Nanobody designs against an FHA domain-containing protein

The target is an FHA domain-containing protein from uncultured Parolsenella sp.

Target sequence, possibly one domain of the protein: MSPSCVRVSCGDMTVPMEVGKEGLVLGREPGCDVVIDHPEVAARHLVLLFRDGVLFAQGLGAANSVLVNGWVLAGLCPLRCGDVVEVRGAGVTIRPWPAAGGRG

Starting nanobody, numbered sequentially like the target: QVQLQESGGGLVQAGGSLRLSCAASGNTGSFSNVGWYRQAPGKEREFVAAIYRRGRTTYADSVKGRFTISRDNAKNTVYLQMNSLKPEDTAVYYCASIFFSYWGQGTQVTVSS

This is the structural model for those sequences.
Amino acid sequence: MSPSCVRVSCGDMTVPMEVGKEGLVLGREPGCDVVIDHPEVAARHLVLLFRDGVLFAQGLGAANSVLVNGWVLAGLCPLRCGDVVEVRGAGVTIRPWPAAGGRG
Amino acid sequence: QVQLQESGGGLVQAGGSLRLSCAASGNTGSFSNVGWYRQAPGKEREFVAAIYRRGRTTYADSVKGRFTISRDNAKNTVYLQMNSLKPEDTAVYYCASIFFSYWGQGTQVTVSS
Repeated sequence: MSPSCVRVSCGDMTVPMEVGKEGLVLGREPGCDVVIDHPEVAARHLVLLFRDGVLFAQGLGAANSVLVNGWVLAGLCPLRCGDVVEVRGAGVTIRPWPAAGGRG
Repeated sequence: QVQLQESGGGLVQAGGSLRLSCAASGNTGSFSNVGWYRQAPGKEREFVAAIYRRGRTTYADSVKGRFTISRDNAKNTVYLQMNSLKPEDTAVYYCASIFFSYWGQGTQVTVSS
């Protein structure tokens, strides 16, 4: 079972976000769903998708710019609770987050 | 660099309403994603609500259905309408430019029983 929610963290801020049917695009340009103004972040850096009960991550920027559990993200990567997506060099992490009850 | 100024806090009886405002000045590009956080005495700062540049909103479960976040892009201002207030909502409320780590100075909200 894969959650449709994530927690996005940067510095001392954490925000919960639902990955809806239209997905979430993270990047530096103003048209992204999550705008991150950092030189290590591409205009469109990565996308989170929720399809058929599965949460995915896919890089949109330079190769090697996104890590999943410390490994370079390649292609469309399914995510599960406990996974950590990192925007390399930008201090941004994204964690699939289970529904109620847990600290996570 | 953006500067954030909260207003609209105060004392209200349980069941009442308040509307908080967060006005931005300076580099308004950093005002794309705006959130409200709150901190009660002796507790960690917690997320309340966020609004993103394209109008998407997110709420903490504890406030969903009672609080509404909105924005006026022409005024570079974000609002938090707080209805059906409870004593548990008592806290200092902070406006934040999410992902840029800019914080306002806070506005006190006190809900008496």

All structures and binding effects described here were computed, not measured.

Design 1. R53G and I98F together brought a large predicted gain in affinity over the starting nanobody. In CDR2, Arg53 had only grazed the target's Pro30, whereas Gly53 formed a backbone-to-backbone hydrogen bond with the target's Asp33. In CDR3, Phe98 kept isoleucine's contacts with target Met13 and Val15 and also reached Val8 and Ser9. Glycine's flexibility and phenylalanine's broader greasy surface could both have helped, but their effects were not separated. This design became the incumbent, the base for subsequent replacements.

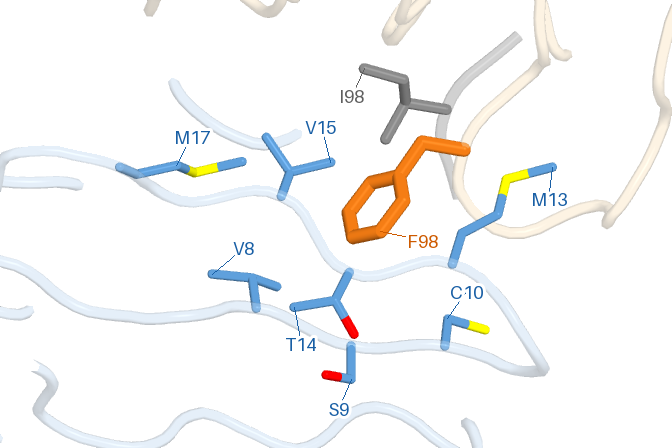
I98F beside target Val8, Ser9, Met13 and Val15, with the old side chain gray, the new one orange and target residues blue. Each close-up shows one of several predicted models, with close polar atoms joined by dashes; a bond that most other predictions lack is treated as absent in the text.

Design 2. F100K with S101W, both in CDR3, was expected to reduce affinity. Neither side chain at 100 held a steady contact. Trp101 lay against the target's Cys10 and Met13, which serine had only brushed, while the binder's Arg56 stopped packing against target Asp33. The added contact was not enough, and the incumbent stayed.

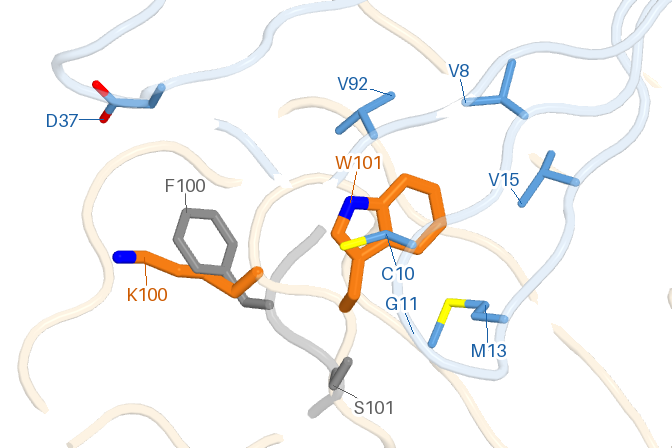
F100K and S101W near target Cys10, Met13 and Asp37.

Design 3. Y52I in CDR2 gave a predicted loss. Isoleucine kept tyrosine's contact with the target's Met17 and added Val34, but three neighboring polar links vanished: binder Gly53 and Arg54 both let go of target Asp33, and binder Arg56 lost its hydrogen bond to the backbone of target Glu18. Tyrosine may have helped position the whole loop.

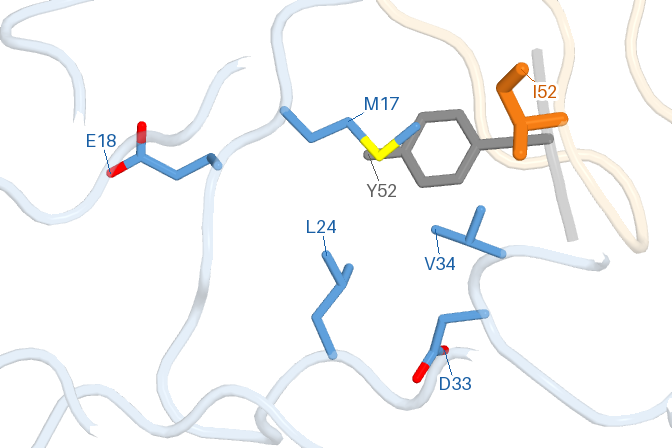
Y52I near target Met17, Asp33 and Val34.

Design 4. Pairing G53Y with S97A was expected to reduce affinity sharply. Tyr53 rested on the target's Pro30 but gave up the backbone bond to Asp33, and binder Thr58 lost its bond to the backbone of target Pro16. Position 97 in CDR3 remained at the margin. Like the original arginine, tyrosine was perhaps too large for a close backbone approach, although it was not tested alone.

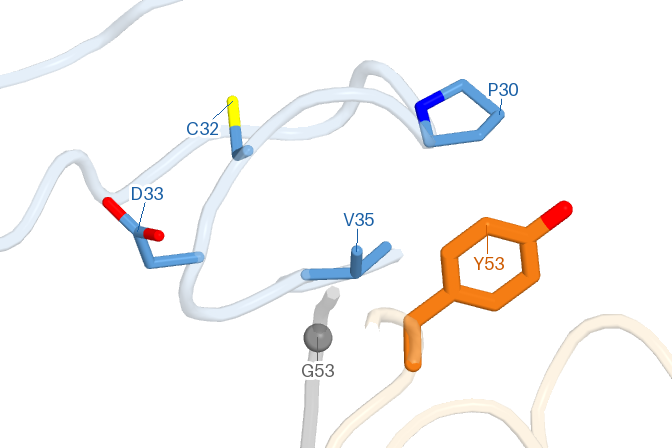
G53Y near target Pro30 and Asp33.

Design 5. G29Y in CDR1 left predicted affinity about the same. Tyrosine leaned on the target's Pro30 and Asp37, where glycine had scarcely reached Asp37. This extra contact, probably peripheral, bought nothing evident and was not kept.

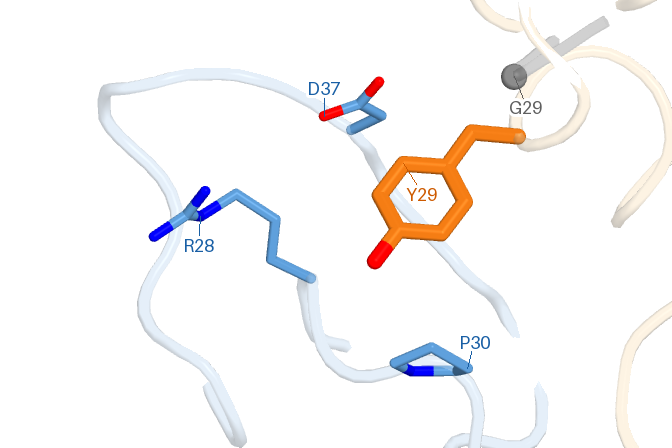
G29Y near target Pro30 and Asp37.

Design 6. A large predicted loss followed Y52F and R54F in CDR2. Phe52 touched the target's Val15 and Val34 as well as Met17. Phe54 lay against target Pro30 and Gly31 but, being uncharged, could not reproduce arginine's salt bridge to Asp33. Backbone hydrogen bonds from binder Gly53 to target Asp33 and binder Arg56 to target Gly23 also disappeared. Trading polar links for greasy contact apparently suited these target loops poorly.

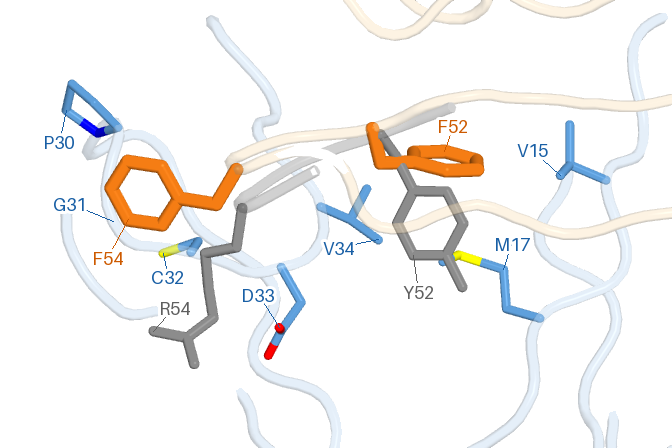
Y52F and R54F near target Met17, Gly31, Asp33 and Val34.

Design 7. T58N in CDR2 was expected to reduce affinity. Asparagine preserved the hydrogen bond to the backbone of the target's Pro16, and binder Arg54 gained a salt bridge to target Glu22, but the binder's framework Phe47 lost contact with target Val15. The longer side chain may have fitted less well against this strand.

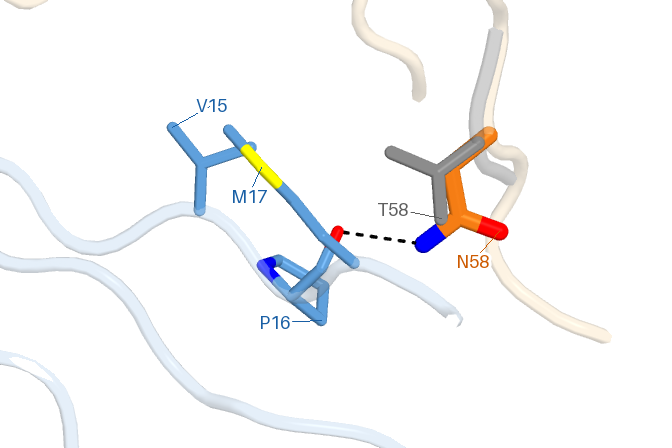
T58N beside target Val15, Pro16 and Met17.

Design 8. Y52F alone produced a predicted loss. The ring again touched the target's Val15, Met17 and Val34, while the binder's framework Trp103 lost its hydrogen bond to target Asp12. Only a hydroxyl had been removed, so that group seemed to matter, although no hydrogen bond from it was modelled and the contacts did not show why.

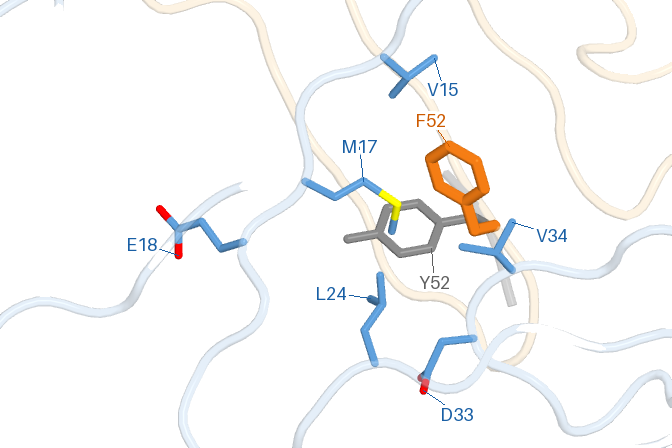
Y52F near target Val15, Met17 and Val34.

Design 9. Y52F combined with T58V was expected to reduce affinity greatly. Valine resembles threonine in shape but lacks its hydroxyl, and it packed against the target's Pro16 and Met17 without the hydrogen bond. Binder Gly53 and Arg56 also lost their bonds to the target backbone. The loss exceeded that from Y52F alone, suggesting that position 58 needed its polar group.

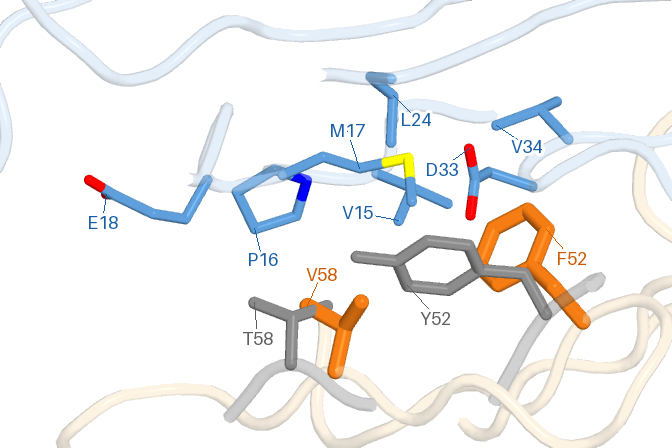
Y52F and T58V near target Pro16, Met17 and Val34.

Design 10. For S97R in CDR3, the result was a predicted loss. Arginine, like serine, hardly reached the target's Met13, so its charge found no partner on the target. Binder Asn33 gained a contact with target Val35, and the contacts left the loss unexplained.

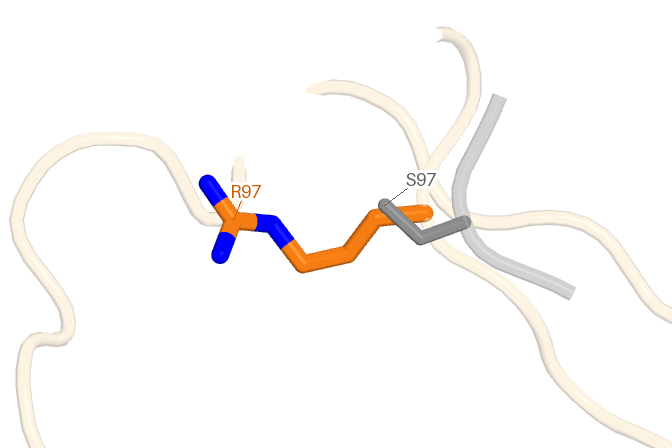
S97R, with no target residue close enough to be drawn.

Design 11. T58S was expected to enhance affinity. Serine kept the hydrogen bond to the backbone of the target's Pro16, and binder Arg54 gained a salt bridge to target Glu22, while binder Phe98 and Phe99 slipped off target Ser9 and Val35, respectively. The same bridge had appeared with Asn58, so it could not be the whole explanation. More likely, the site preferred the smallest hydrogen-bonding side chain tried. This design became the incumbent.

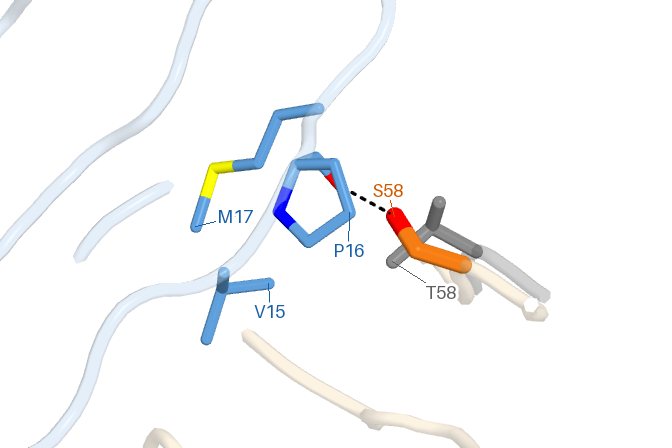
T58S beside target Val15, Pro16 and Met17.

Design 12. Y52Q with R54N led to a large predicted loss. Gln52 barely reached the target, giving up tyrosine's packing on target Val15 and Met17. Asn54 hydrogen-bonded to target Asp33, in place of arginine's salt bridges to both Glu22 and Asp33. Binder Gly53 and Arg56 lost their links to that aspartate too. Polarity alone seemed a poor substitute for the ring and the charge.

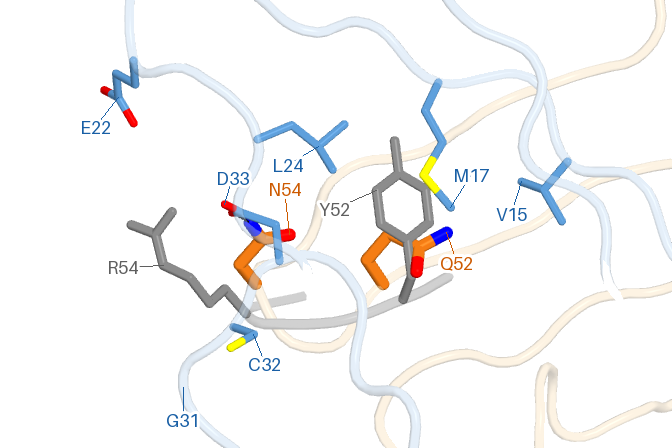
Y52Q and R54N near target Met17, Glu22 and Asp33.

Design 13. A50V and R54Y in CDR2 were expected to reduce affinity substantially. Valine touched the target's Val15 just as alanine had. Tyr54 kept only a contact with target Gly31, forfeiting both salt bridges, and binder Arg56 lost its bond to the backbone of target Glu18. The missing charge was the likelier cause, though the pair was not separated.

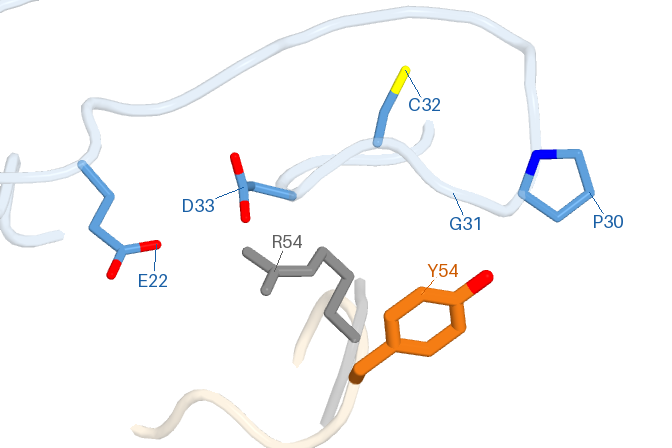
R54Y near target Glu22, Gly31 and Asp33.

Design 14. A96L with F99L, both in CDR3, yielded a predicted gain. Leu96 packed against the target's Asp12 and Met13, where alanine had only skimmed Met13. Leu99 held no steady contact, although phenylalanine had touched target Cys10 and Ile36. Better filling beside the methionine plausibly outweighed this, but neither replacement was tried alone. Both passed into the new incumbent.

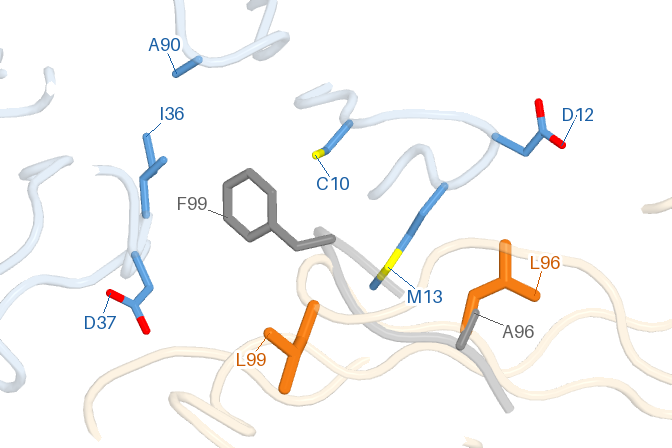
A96L and F99L near target Cys10, Asp12, Met13 and Ile36.

Design 15. R54Y with S101A gave a large predicted loss. The complex could not be modelled confidently, so its contacts could not be interpreted. In the incumbent, Arg54 had bridged the target's Glu22 and Asp33 while Ser101 made only glancing contact, which cast more suspicion on the arginine's removal.

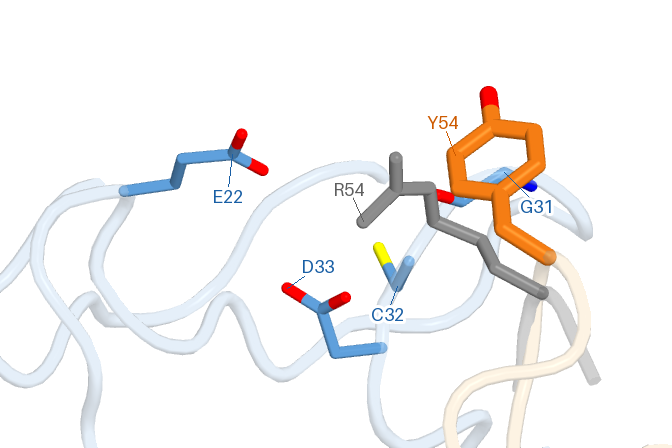
R54Y near target Glu22 and Asp33.

Design 16. Y52R was expected to reduce affinity. Arginine stayed against the target's Met17 and added a hydrogen bond to the backbone of Asp33, but no longer touched Val15. Even with that new bond, a flexible charged chain apparently served this largely hydrophobic site less well than tyrosine.

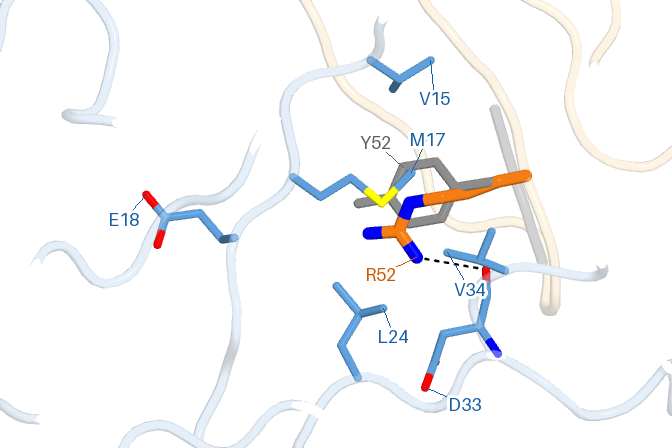
Y52R near target Val15, Met17 and Asp33.

Design 17. Y52F and L96N together caused a large predicted loss. Phe52 again reached the target's Val34, while Asn96 kept target Met13 but lost Asp12. The binder's framework also gave way: Tyr37 lost its hydrogen bond to the backbone of target Thr14, and Trp103 its packing on target Asp12. Y52F alone had cost less in an earlier incumbent, so losing the hydrophobic leucine probably added to the damage.

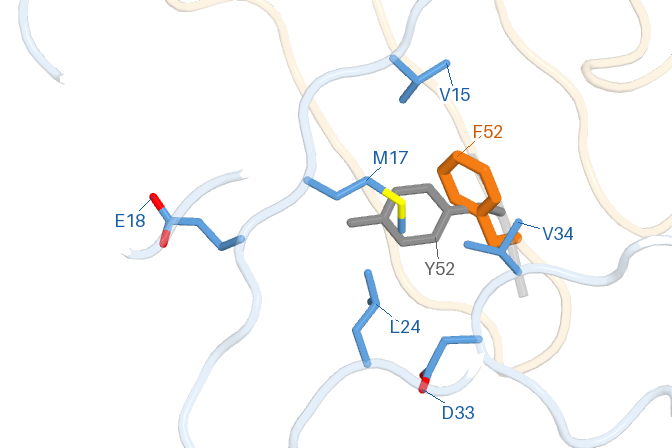
Y52F near target Val15, Met17 and Val34.

Design 18. G29Y, applied to the current incumbent, was expected to leave affinity essentially unchanged. Tyrosine settled against the target's Asp37 while neighboring binder Ser30 lost that contact, so one may simply have stood in for the other. The incumbent stayed.

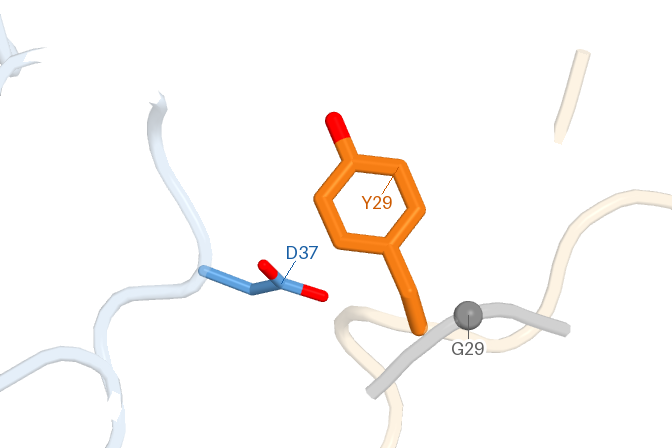
G29Y beside target Asp37.

The best overall was design 14, which carried R53G, T58S, A96L, I98F and F99L. It had a confidently modelled interface and a large predicted gain over the start.

Final sequence: QVQLQESGGGLVQAGGSLRLSCAASGNTGSFSNVGWYRQAPGKEREFVAAIYGRGRTSYADSVKGRFTISRDNAKNTVYLQMNSLKPEDTAVYYCLSFLFSYWGQGTQVTVSS

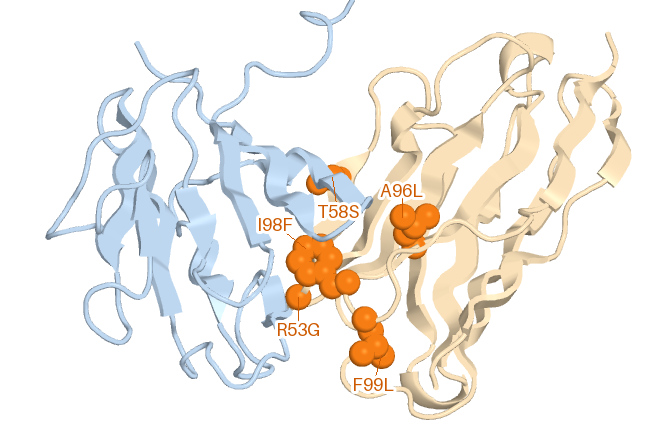
The whole final complex, with the target pale blue, the binder pale orange and side chains that differ from the start as orange spheres.

Against the target's hydrophobic strands, the predictions favored nonpolar bulk: binder Phe98 on target Val8, Cys10, Met13 and Val34, and binder Leu96 beside target Asp12 and Met13, though each arrived with a second replacement. At binder position 52, over target Val15 and Met17, tyrosine outperformed every alternative tried.

Against the target's acidic loops, they favored positive charge and a close backbone approach. Binder Arg54 bridged target Glu22 and Asp33, while binder Gly53 and Arg56 also engaged that aspartate. Position 58 did best with a small hydroxyl side chain bonded to the backbone of target Pro16. The binder's Asn33, Tyr37, Phe47 and Trp103 supported the interface but were never varied.

The predictions argued against replacing binder Tyr52, removing the charge at 54, putting bulk at 53, using a larger or nonpolar residue at 58, or placing arginine at 97. Added contact, as at 29 and 101, did not guarantee a predicted gain, and the favored designs preserved the polar links around CDR2.